# A nanobody on the face of an AMP-binding enzyme

## The covered surface

The surface this nanobody covers is a mixed one. A greasy patch built from strands and loops sits at its centre, acidic side chains border it, and a short helix and a proline-containing loop lie to one side. The target is an AMP-binding enzyme from Streptomyces, and the chain shown may be only one domain of it. Every pose and every binding outcome below is computed, not measured, so whether any of these designs really binds is unknown.

Target sequence: MENALGAHPGIAEVAVVGAPDERLGEVGVAFVVPVHAQEPPTPAALTAWARERLANFTVPRRFHLVPELPCNASGKVLKTELRRAARDGPAPEAEPADTRRTQRN

Starting nanobody: QVQLQESGGGLVQAGGSLRLSCAASGNTSSIWQMGWYRQAPGKEREFVAAISSRGRTLYADSVKGRFTISRDNAKNTVYLQMNSLKPEDTAVYYCASNGGEYWGQGTQVTVSS

Backbone model:
């Protein structure tokens, strides 16, 4: 999967990690360092590109643009950090019971 | 757990400047990047800029040359300097850590012609 994504001309580096998914158990999430930091491909464009070239089950569910991948001192990608970041739950958290307002506090 | 607090939004005339701030608190040692996203009415949220903990930056094409992201590591704060503002920059701007692990509440930026 990472090797296939590395064929995209706008991707300099990519790491793919698994994230929990209620339906599928685990889905792929890609973190992408673009070749040109001033003209990065969009996540939508990356998804479309991948769907044309990869089997559906190998296409990452989400693409995140990052300026660099988190690495240890020896230059190895820290996938534990990426897996933590990839655990996007539903966007809204439950509101705090005593601070919820329809306006600013 | 990380909390993000944005400030600096407002109304400005086209050609003007604003500086947004995003202060992080809580477990800030887990942050390896911070960034800005924006959402205009009727549009999808879009990436604006990001900076890694080591200072590497990334910008959307639409803002390159006009916006500068920077950070103050001692204060766990990221800034977005927005120059040469255009009406098209009007949006709610959101701070995010680690590509969307945590989000701020959003701050409105409105650029009038």
């Amino acid at each position: 999967m990472e090797n296939a994504l590395g064929a995209h001309p706008g991707i300099a580096e990519v790491a793919v990690v698994g994230a929990p998914d209620e339906r599928l158990g685990e889905v792929g999430v890609a973190f992408v360092v673009p070749v040109h930091a001033q003209e990065p491909p969009t996540p939508a464009a990356l998804t479309a590109w991948a769907r044309e070239r990869l089997a559906n089950f190998t296409v990452p569910r989400r693409f995140h643009l990052v300026p660099e991948l988190p690495c240890n001192a020896s230059g190895k990608v820290l996938k534990t950090e990426l897996r933590r970041a990839a655990r996007d739950g539903p966007a809204p958290e439950a509101e705090p019971a005593d601070t919820r307002r329809t306006q600013r506090n | 757990q990380v909390q993000l607090q944005e400030s600096g939004g407002g109304l400005v005339q086209a050609g003007g400047s604003l500086r947004l701030s995003c202060a992080a608190s809580g477990n800030t040692s887990s942050i390896w990047q911070m960034g800005w996203y924006r959402q205009a009415p009727g549009k999808e949220r879009e990436f604006v800029a990001a900076i890694s903990s080591r200072g590497r930056t990334l910008y959307a094409d639409s803002v390159k040359g006009r916006f500068t992201i920077s950070r103050d590591n001692a204060k766990n704060t990221v800034y977005l300097q927005m120059n040469s503002l255009k009406p098209e920059d009007t949006a709610v701007y959101y701070c995010a850590s680690n590509g969307g692990e945590y989000w701020g509440q959003g701050t409105q930026v409105t650029v009038s012609s």

Residues are numbered sequentially along each chain. In the starting pose, the binder's Leu58, in its second loop, sits in the greasy patch among the target's Pro34, Ala37, Pro40, Leu65, Val66 and Pro67. Trp32, in the first loop, covers Val66, Pro70 and Leu82. Ser52 and Arg54 meet the target's Glu68, and the third loop runs past His64 towards Arg84 and Ala85. This design is the first template. Each mutant is compared with the template of the moment, which is replaced only when stated.

## The third loop and the Glu68 edge

The first mutant carries lysine in place of Gly100, in the third loop. When this change is applied, contact with the target should persist essentially unchanged. Glycine makes only slight contact with the target's Asp88; lysine lies against His64 and Asp88, and its backbone pairs with that of Gly89. Tyr59 loses its backbone bond to Ala37, which may offset the gain. The template stays.

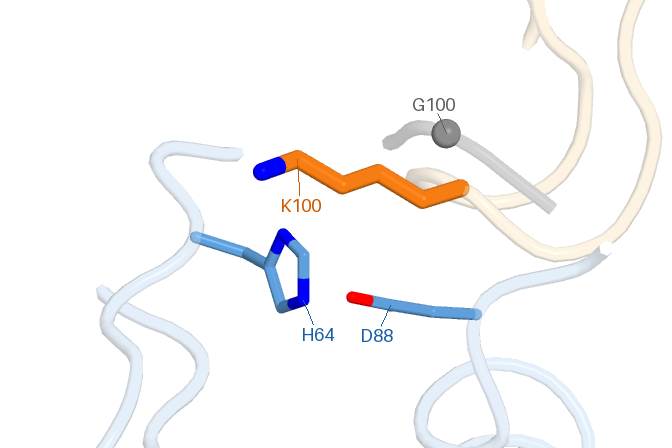
Lysine in place of Gly100, with the target's His64 and Asp88. The close-ups each come from a single predicted structure, whose polar contacts are dashed; the discussion ignores those that don't recur across predictions.

The next mutant combines threonine in place of Ser52 with proline in place of Glu101. For this pair, binding to the target probably deteriorates, and by a wide margin. In the template, Ser52 hydrogen-bonds to the target's Glu68, and Glu101 rests on Arg84 and Ala85. The mutant has no reliable pose, so its new contacts cannot be read. Proline removes a negative charge near Arg84, a possible cost, but the two changes are not separated. The template stays.

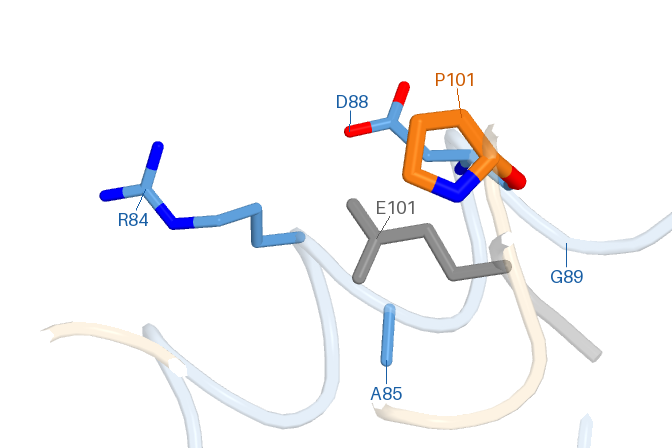
Proline in place of Glu101, with the target's Arg84, Ala85, Asp88 and Gly89.

Now tryptophan in place of Arg54 comes with phenylalanine in place of Tyr59, both in or beside the second loop. With these changes, the binder likely ranks below the template. Arg54 forms a salt bridge with the target's Glu68; tryptophan still touches Glu68 but carries no charge to pair with it, a plausible cause of the loss. Phe59 keeps the backbone bond to Ala37 and adds contact with Gln38. The template stays.

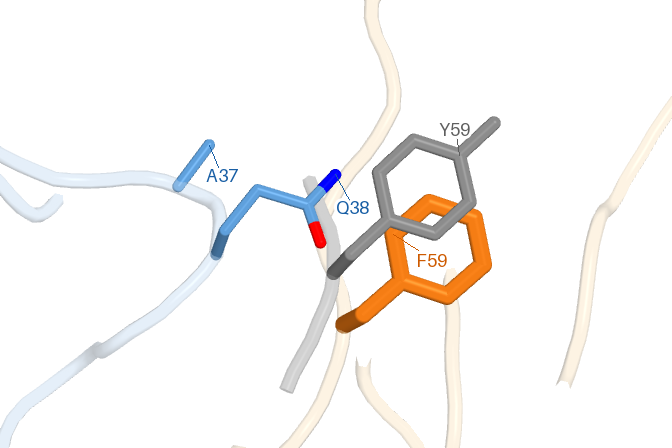
Phenylalanine in place of Tyr59, with the target's Ala37 and Gln38.

Position 52 returns alone, with arginine in place of Ser52. With this change, the predicted hold of the binder on the target loosens greatly. Serine is small and hydrogen-bonds to Glu68. Arginine would bring a positive charge towards that acid, yet the computed placement is not trustworthy enough to show whether they meet. Its much greater bulk may be the difficulty. The template stays.

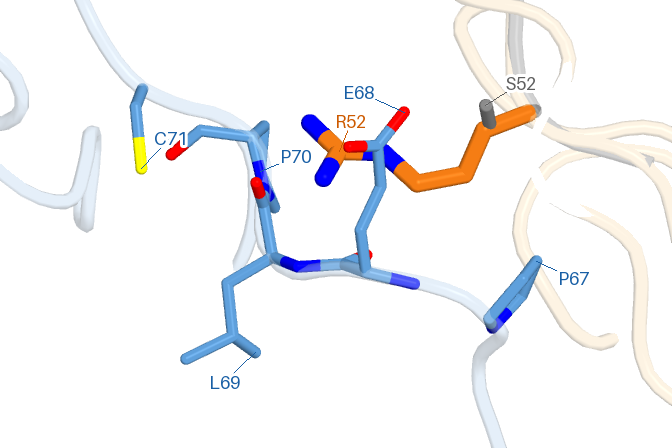
Arginine in place of Ser52, laid onto the earlier design's pose, with the target's Pro67, Glu68, Leu69, Pro70 and Cys71.

## The greasy patch and its rim

Lysine in place of Leu58 changes the residue at the centre of the patch. Summary for this mutant: a large predicted setback. Leucine touches Pro34, Ala37, Pro40, Leu65, Val66 and Pro67 of the target, nearly all of them nonpolar. Lysine would put a charge among them, which probably costs more than it returns, although the pose is too uncertain to show where it goes. The template stays.

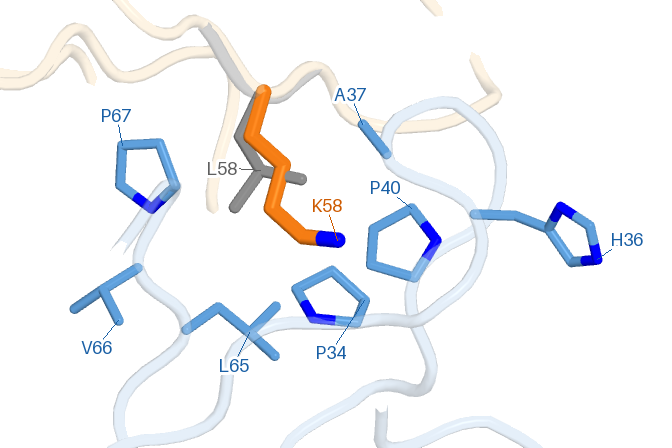
Lysine in place of Leu58, laid onto the earlier design's pose, with the target's Pro34, His36, Ala37, Pro40, Leu65, Val66 and Pro67.

The following mutant has threonine in place of Arg56, in the second loop, and tryptophan in place of Asn98, in the third. When both are applied, contact with the target should weaken severely. Arg56 lies against the target's Glu68, while Asn98 only grazes Ala85. Threonine gives up a positive charge beside an acid, which may matter, but tryptophan is also a large addition. With no dependable pose, the blame cannot be divided. The template stays.

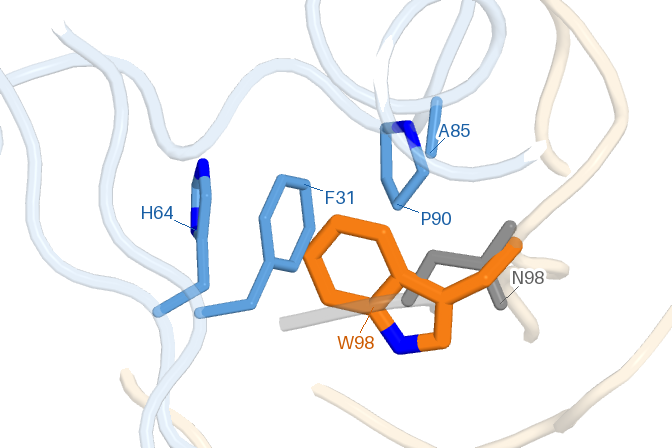
Tryptophan in place of Asn98, with the target's Phe31, His64, Ala85 and Pro90.

Leucine in place of Gly99 adds a side chain to the third loop. For this mutant, binding to the target probably improves. Glycine offers only a backbone hydrogen bond to His64; leucine instead reaches the target's Phe31 and Val66, a nonpolar side chain meeting nonpolar neighbours, which likely helps. The pose shifts: Trp32 now also touches Glu81, and Gln33 moves from Val66 to Pro67. Leu99 is carried forward in the new template.

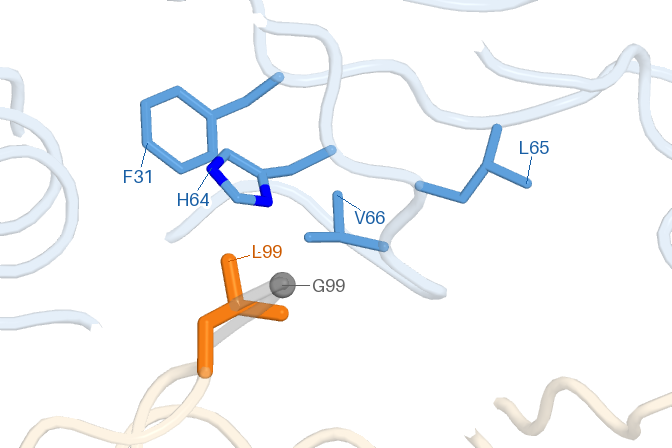
Leucine in place of Gly99, with the target's Phe31, His64, Leu65 and Val66.

Three changes come next: methionine in place of Gln33, isoleucine in place of Arg54 and valine in place of Leu58. With them, the binder likely ranks alongside the template. Met33 keeps the contact with Pro67, and Val58 still sits against Pro34, Leu65, Val66 and Pro67. Ile54 loses the salt bridge with Glu68, but in the shifted pose Arg56 forms one with the target's Glu13, which may compensate. The template stays.

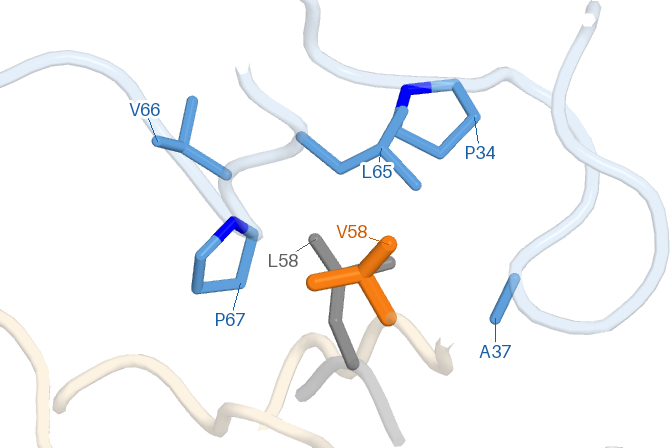
Valine in place of Leu58, with the target's Pro34, Ala37, Leu65, Val66 and Pro67.

## The Arg84 side and the loops around it

Arginine in place of Ser53 is paired with alanine in place of Glu101. With these changes, the predicted hold of the binder on the target tightens. The contacts do not explain why: neither Ser53 nor Arg53 touches the target steadily, and Ala101 gives up a salt bridge with Arg84. The pose does shift, but the separate contributions remain unknown. Both changes enter the new template.

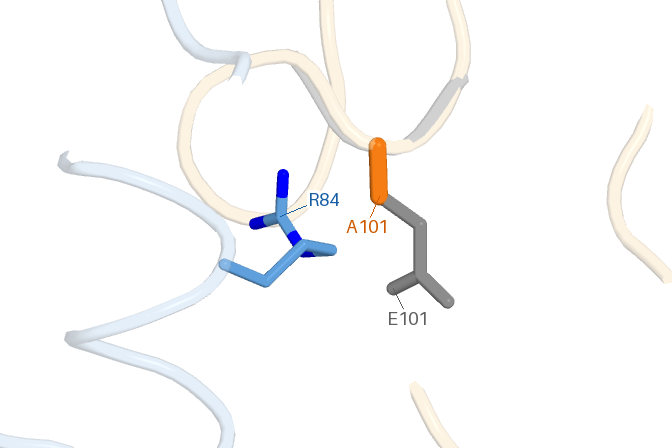
Alanine in place of Glu101, with the old binder laid onto the new pose and the target's Arg84.

Glycine in place of Ser52 removes the side chain there. Summary for this mutant: a neutral change, as predicted. Serine touches Pro67 and hydrogen-bonds to Glu68; glycine hardly meets either. The backbones of Arg53 and Arg54 now hydrogen-bond to Glu68, which may make up for the loss. The template stays.

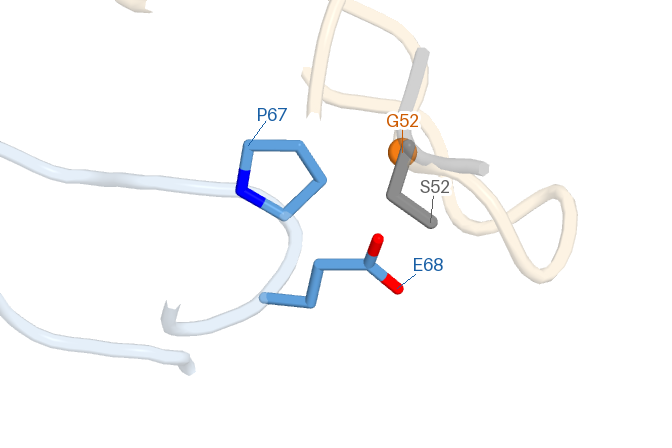
Glycine in place of Ser52, with the target's Pro67 and Glu68.

Arginine in place of Trp32 alters the first loop. When this change is applied, contact with the target should weaken. Arginine keeps the contact with Pro70 and gains a salt bridge with the target's Glu81. Elsewhere, Ser52 and Arg54 lose their polar bonds to Glu68, and Leu99 leaves Phe31. One new charge pair probably does not repay those losses. The template stays.

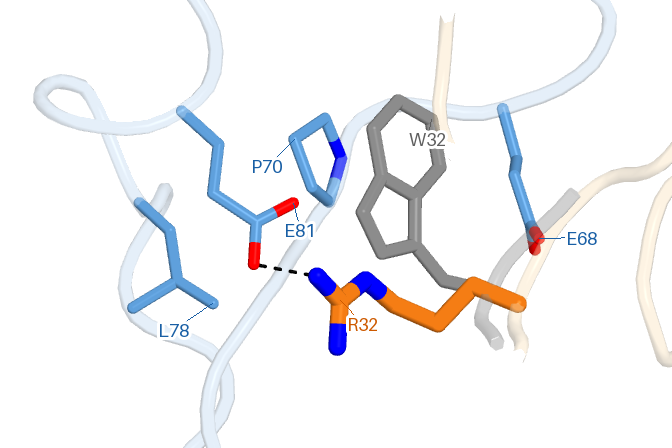
Arginine in place of Trp32, with the target's Glu68, Pro70, Leu78 and Glu81.

Tyrosine in place of Leu99 puts an aromatic ring in the third loop. For this mutant, binding to the target probably deteriorates sharply. Yet the tyrosine keeps Phe31 and Val66, adds Pro70 and Leu82, and hydrogen-bonds to the backbone of Glu68; only Ala85 is given up. The pose shifts and Tyr37 leaves Pro90, but these contacts do not account for so large a fall. The template stays.

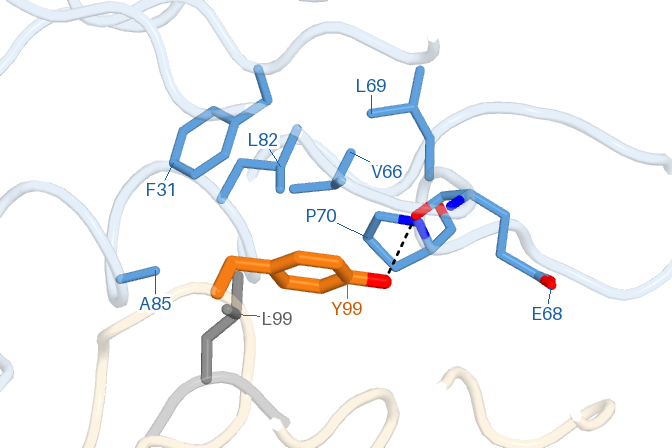
Tyrosine in place of Leu99, with the target's Phe31, Val66, Glu68, Leu69, Pro70, Leu82 and Ala85.

Lysine in place of Ile51 sits at the margin of the second loop. With this change, the binder likely ranks alongside the template. Isoleucine only skims the target's Pro67, and lysine finds no steady partner, so there is little contact to lose. The template stays.

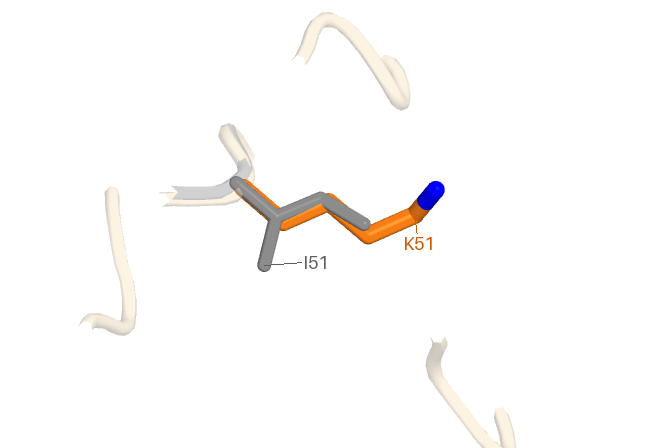
Lysine in place of Ile51, with no target residue close enough to be drawn.

## The first and third loops together

This mutant takes methionine in place of Gln33, lysine in place of Gly100 and glutamate in place of Ala101. With all three, the hold of the binder on the target is predicted to tighten. Met33 touches Val66 as well as Pro67, Lys100 lies by Asp88 and bonds through its backbone to Gly89, and Glu101 regains a salt bridge with Arg84, though close to the like-charged Glu81. These contacts plausibly help together; none can be credited alone. All three join the new template.

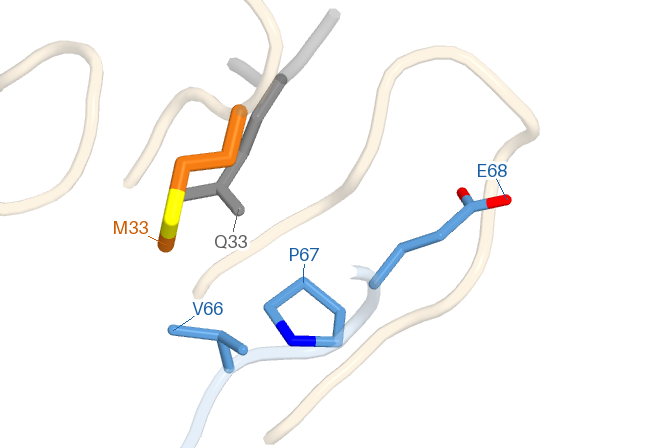
Methionine in place of Gln33, with the target's Val66, Pro67 and Glu68.

Tyrosine in place of Leu99 returns, now with asparagine in place of Lys100. Summary for this pair: a predicted setback. Tyr99 touches Phe31 and His64 and hydrogen-bonds to His64, while Asn100 keeps the backbone bond to Gly89 but leaves Asp88. Losing lysine's positive charge near that acid may contribute, though the pair does not isolate it. The template stays.

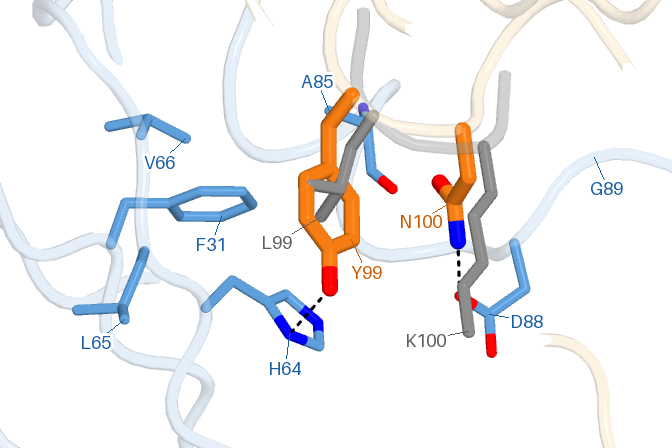
Tyrosine in place of Leu99 and asparagine in place of Lys100, with the target's Phe31, His64, Leu65, Val66, Ala85, Asp88 and Gly89.

Finally, isoleucine replaces both Trp32 and Met33. When these changes are applied, contact with the target should weaken drastically. Trp32 covers Val66, Pro70 and Leu82, and Met33 covers Val66 and Pro67. Isoleucine is nonpolar too, but smaller than tryptophan and without its aromatic ring, so cover may be lost. No pose is firm enough to confirm this. The template stays.

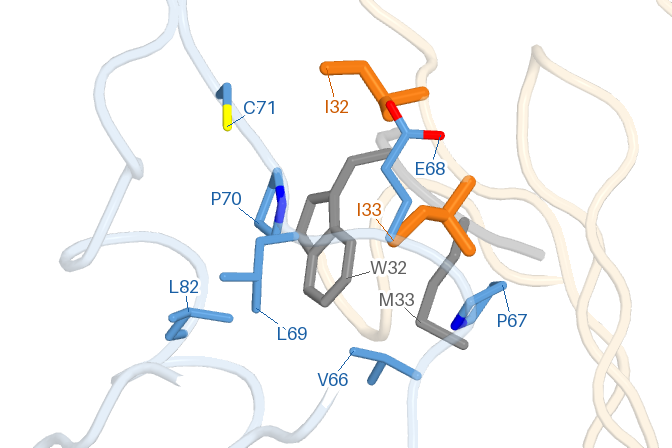
Isoleucine in place of both Trp32 and Met33, with the target's Val66, Pro67, Glu68, Leu69, Pro70, Cys71 and Leu82.

## What this target wants from a binder

The overall best is the template holding Met33, Arg53, Leu99 and Lys100, with Glu101 as at the start. It is predicted to bind far better than the starting design, on an interface modelled with moderate confidence.

Final nanobody: QVQLQESGGGLVQAGGSLRLSCAASGNTSSIWMMGWYRQAPGKEREFVAAISRRGRTLYADSVKGRFTISRDNAKNTVYLQMNSLKPEDTAVYYCASNLKEYWGQGTQVTVSS

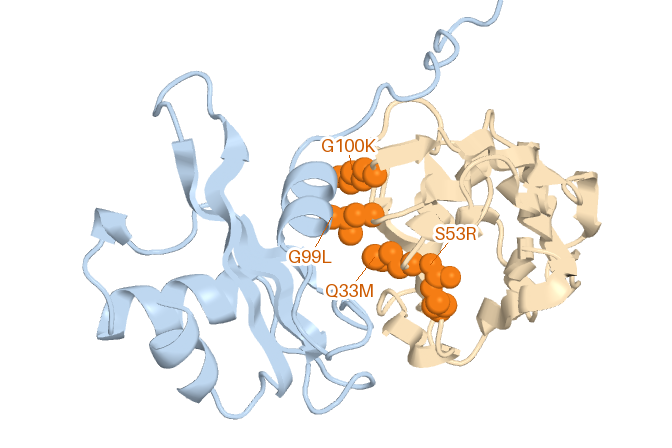
The whole final complex, target pale blue and binder pale orange, with the side chains that differ from the start as orange spheres.

The predictions favor a nonpolar core. Position 58 wants an aliphatic side chain against Leu65, Val66 and Pro67: leucine serves, valine is tolerated in company, and lysine is to be avoided. Position 32 favors tryptophan; arginine does worse despite its salt bridge, and isoleucine fails in a pair. Methionine at 33 suits Val66 and Pro67, though it was never tested alone.

In the third loop, position 99 favors leucine over glycine, and tyrosine is best avoided even where it adds contacts. Lysine at 100 suits the Asp88 side, but alone it is neutral. Position 101 stays unsettled: glutamate can pair with Arg84, yet both alanine and glutamate appear in improved combinations.

Around Glu68, position 52 should stay small, since glycine is tolerated and arginine is not. A positive charge at 54 is reasonable but not strictly required, because isoleucine was neutral alongside other changes. Arginine at 56 is worth keeping, with the doubt that its replacement was tested only in a pair. Position 51 has little influence, and the value of arginine at 53 remains unexplained.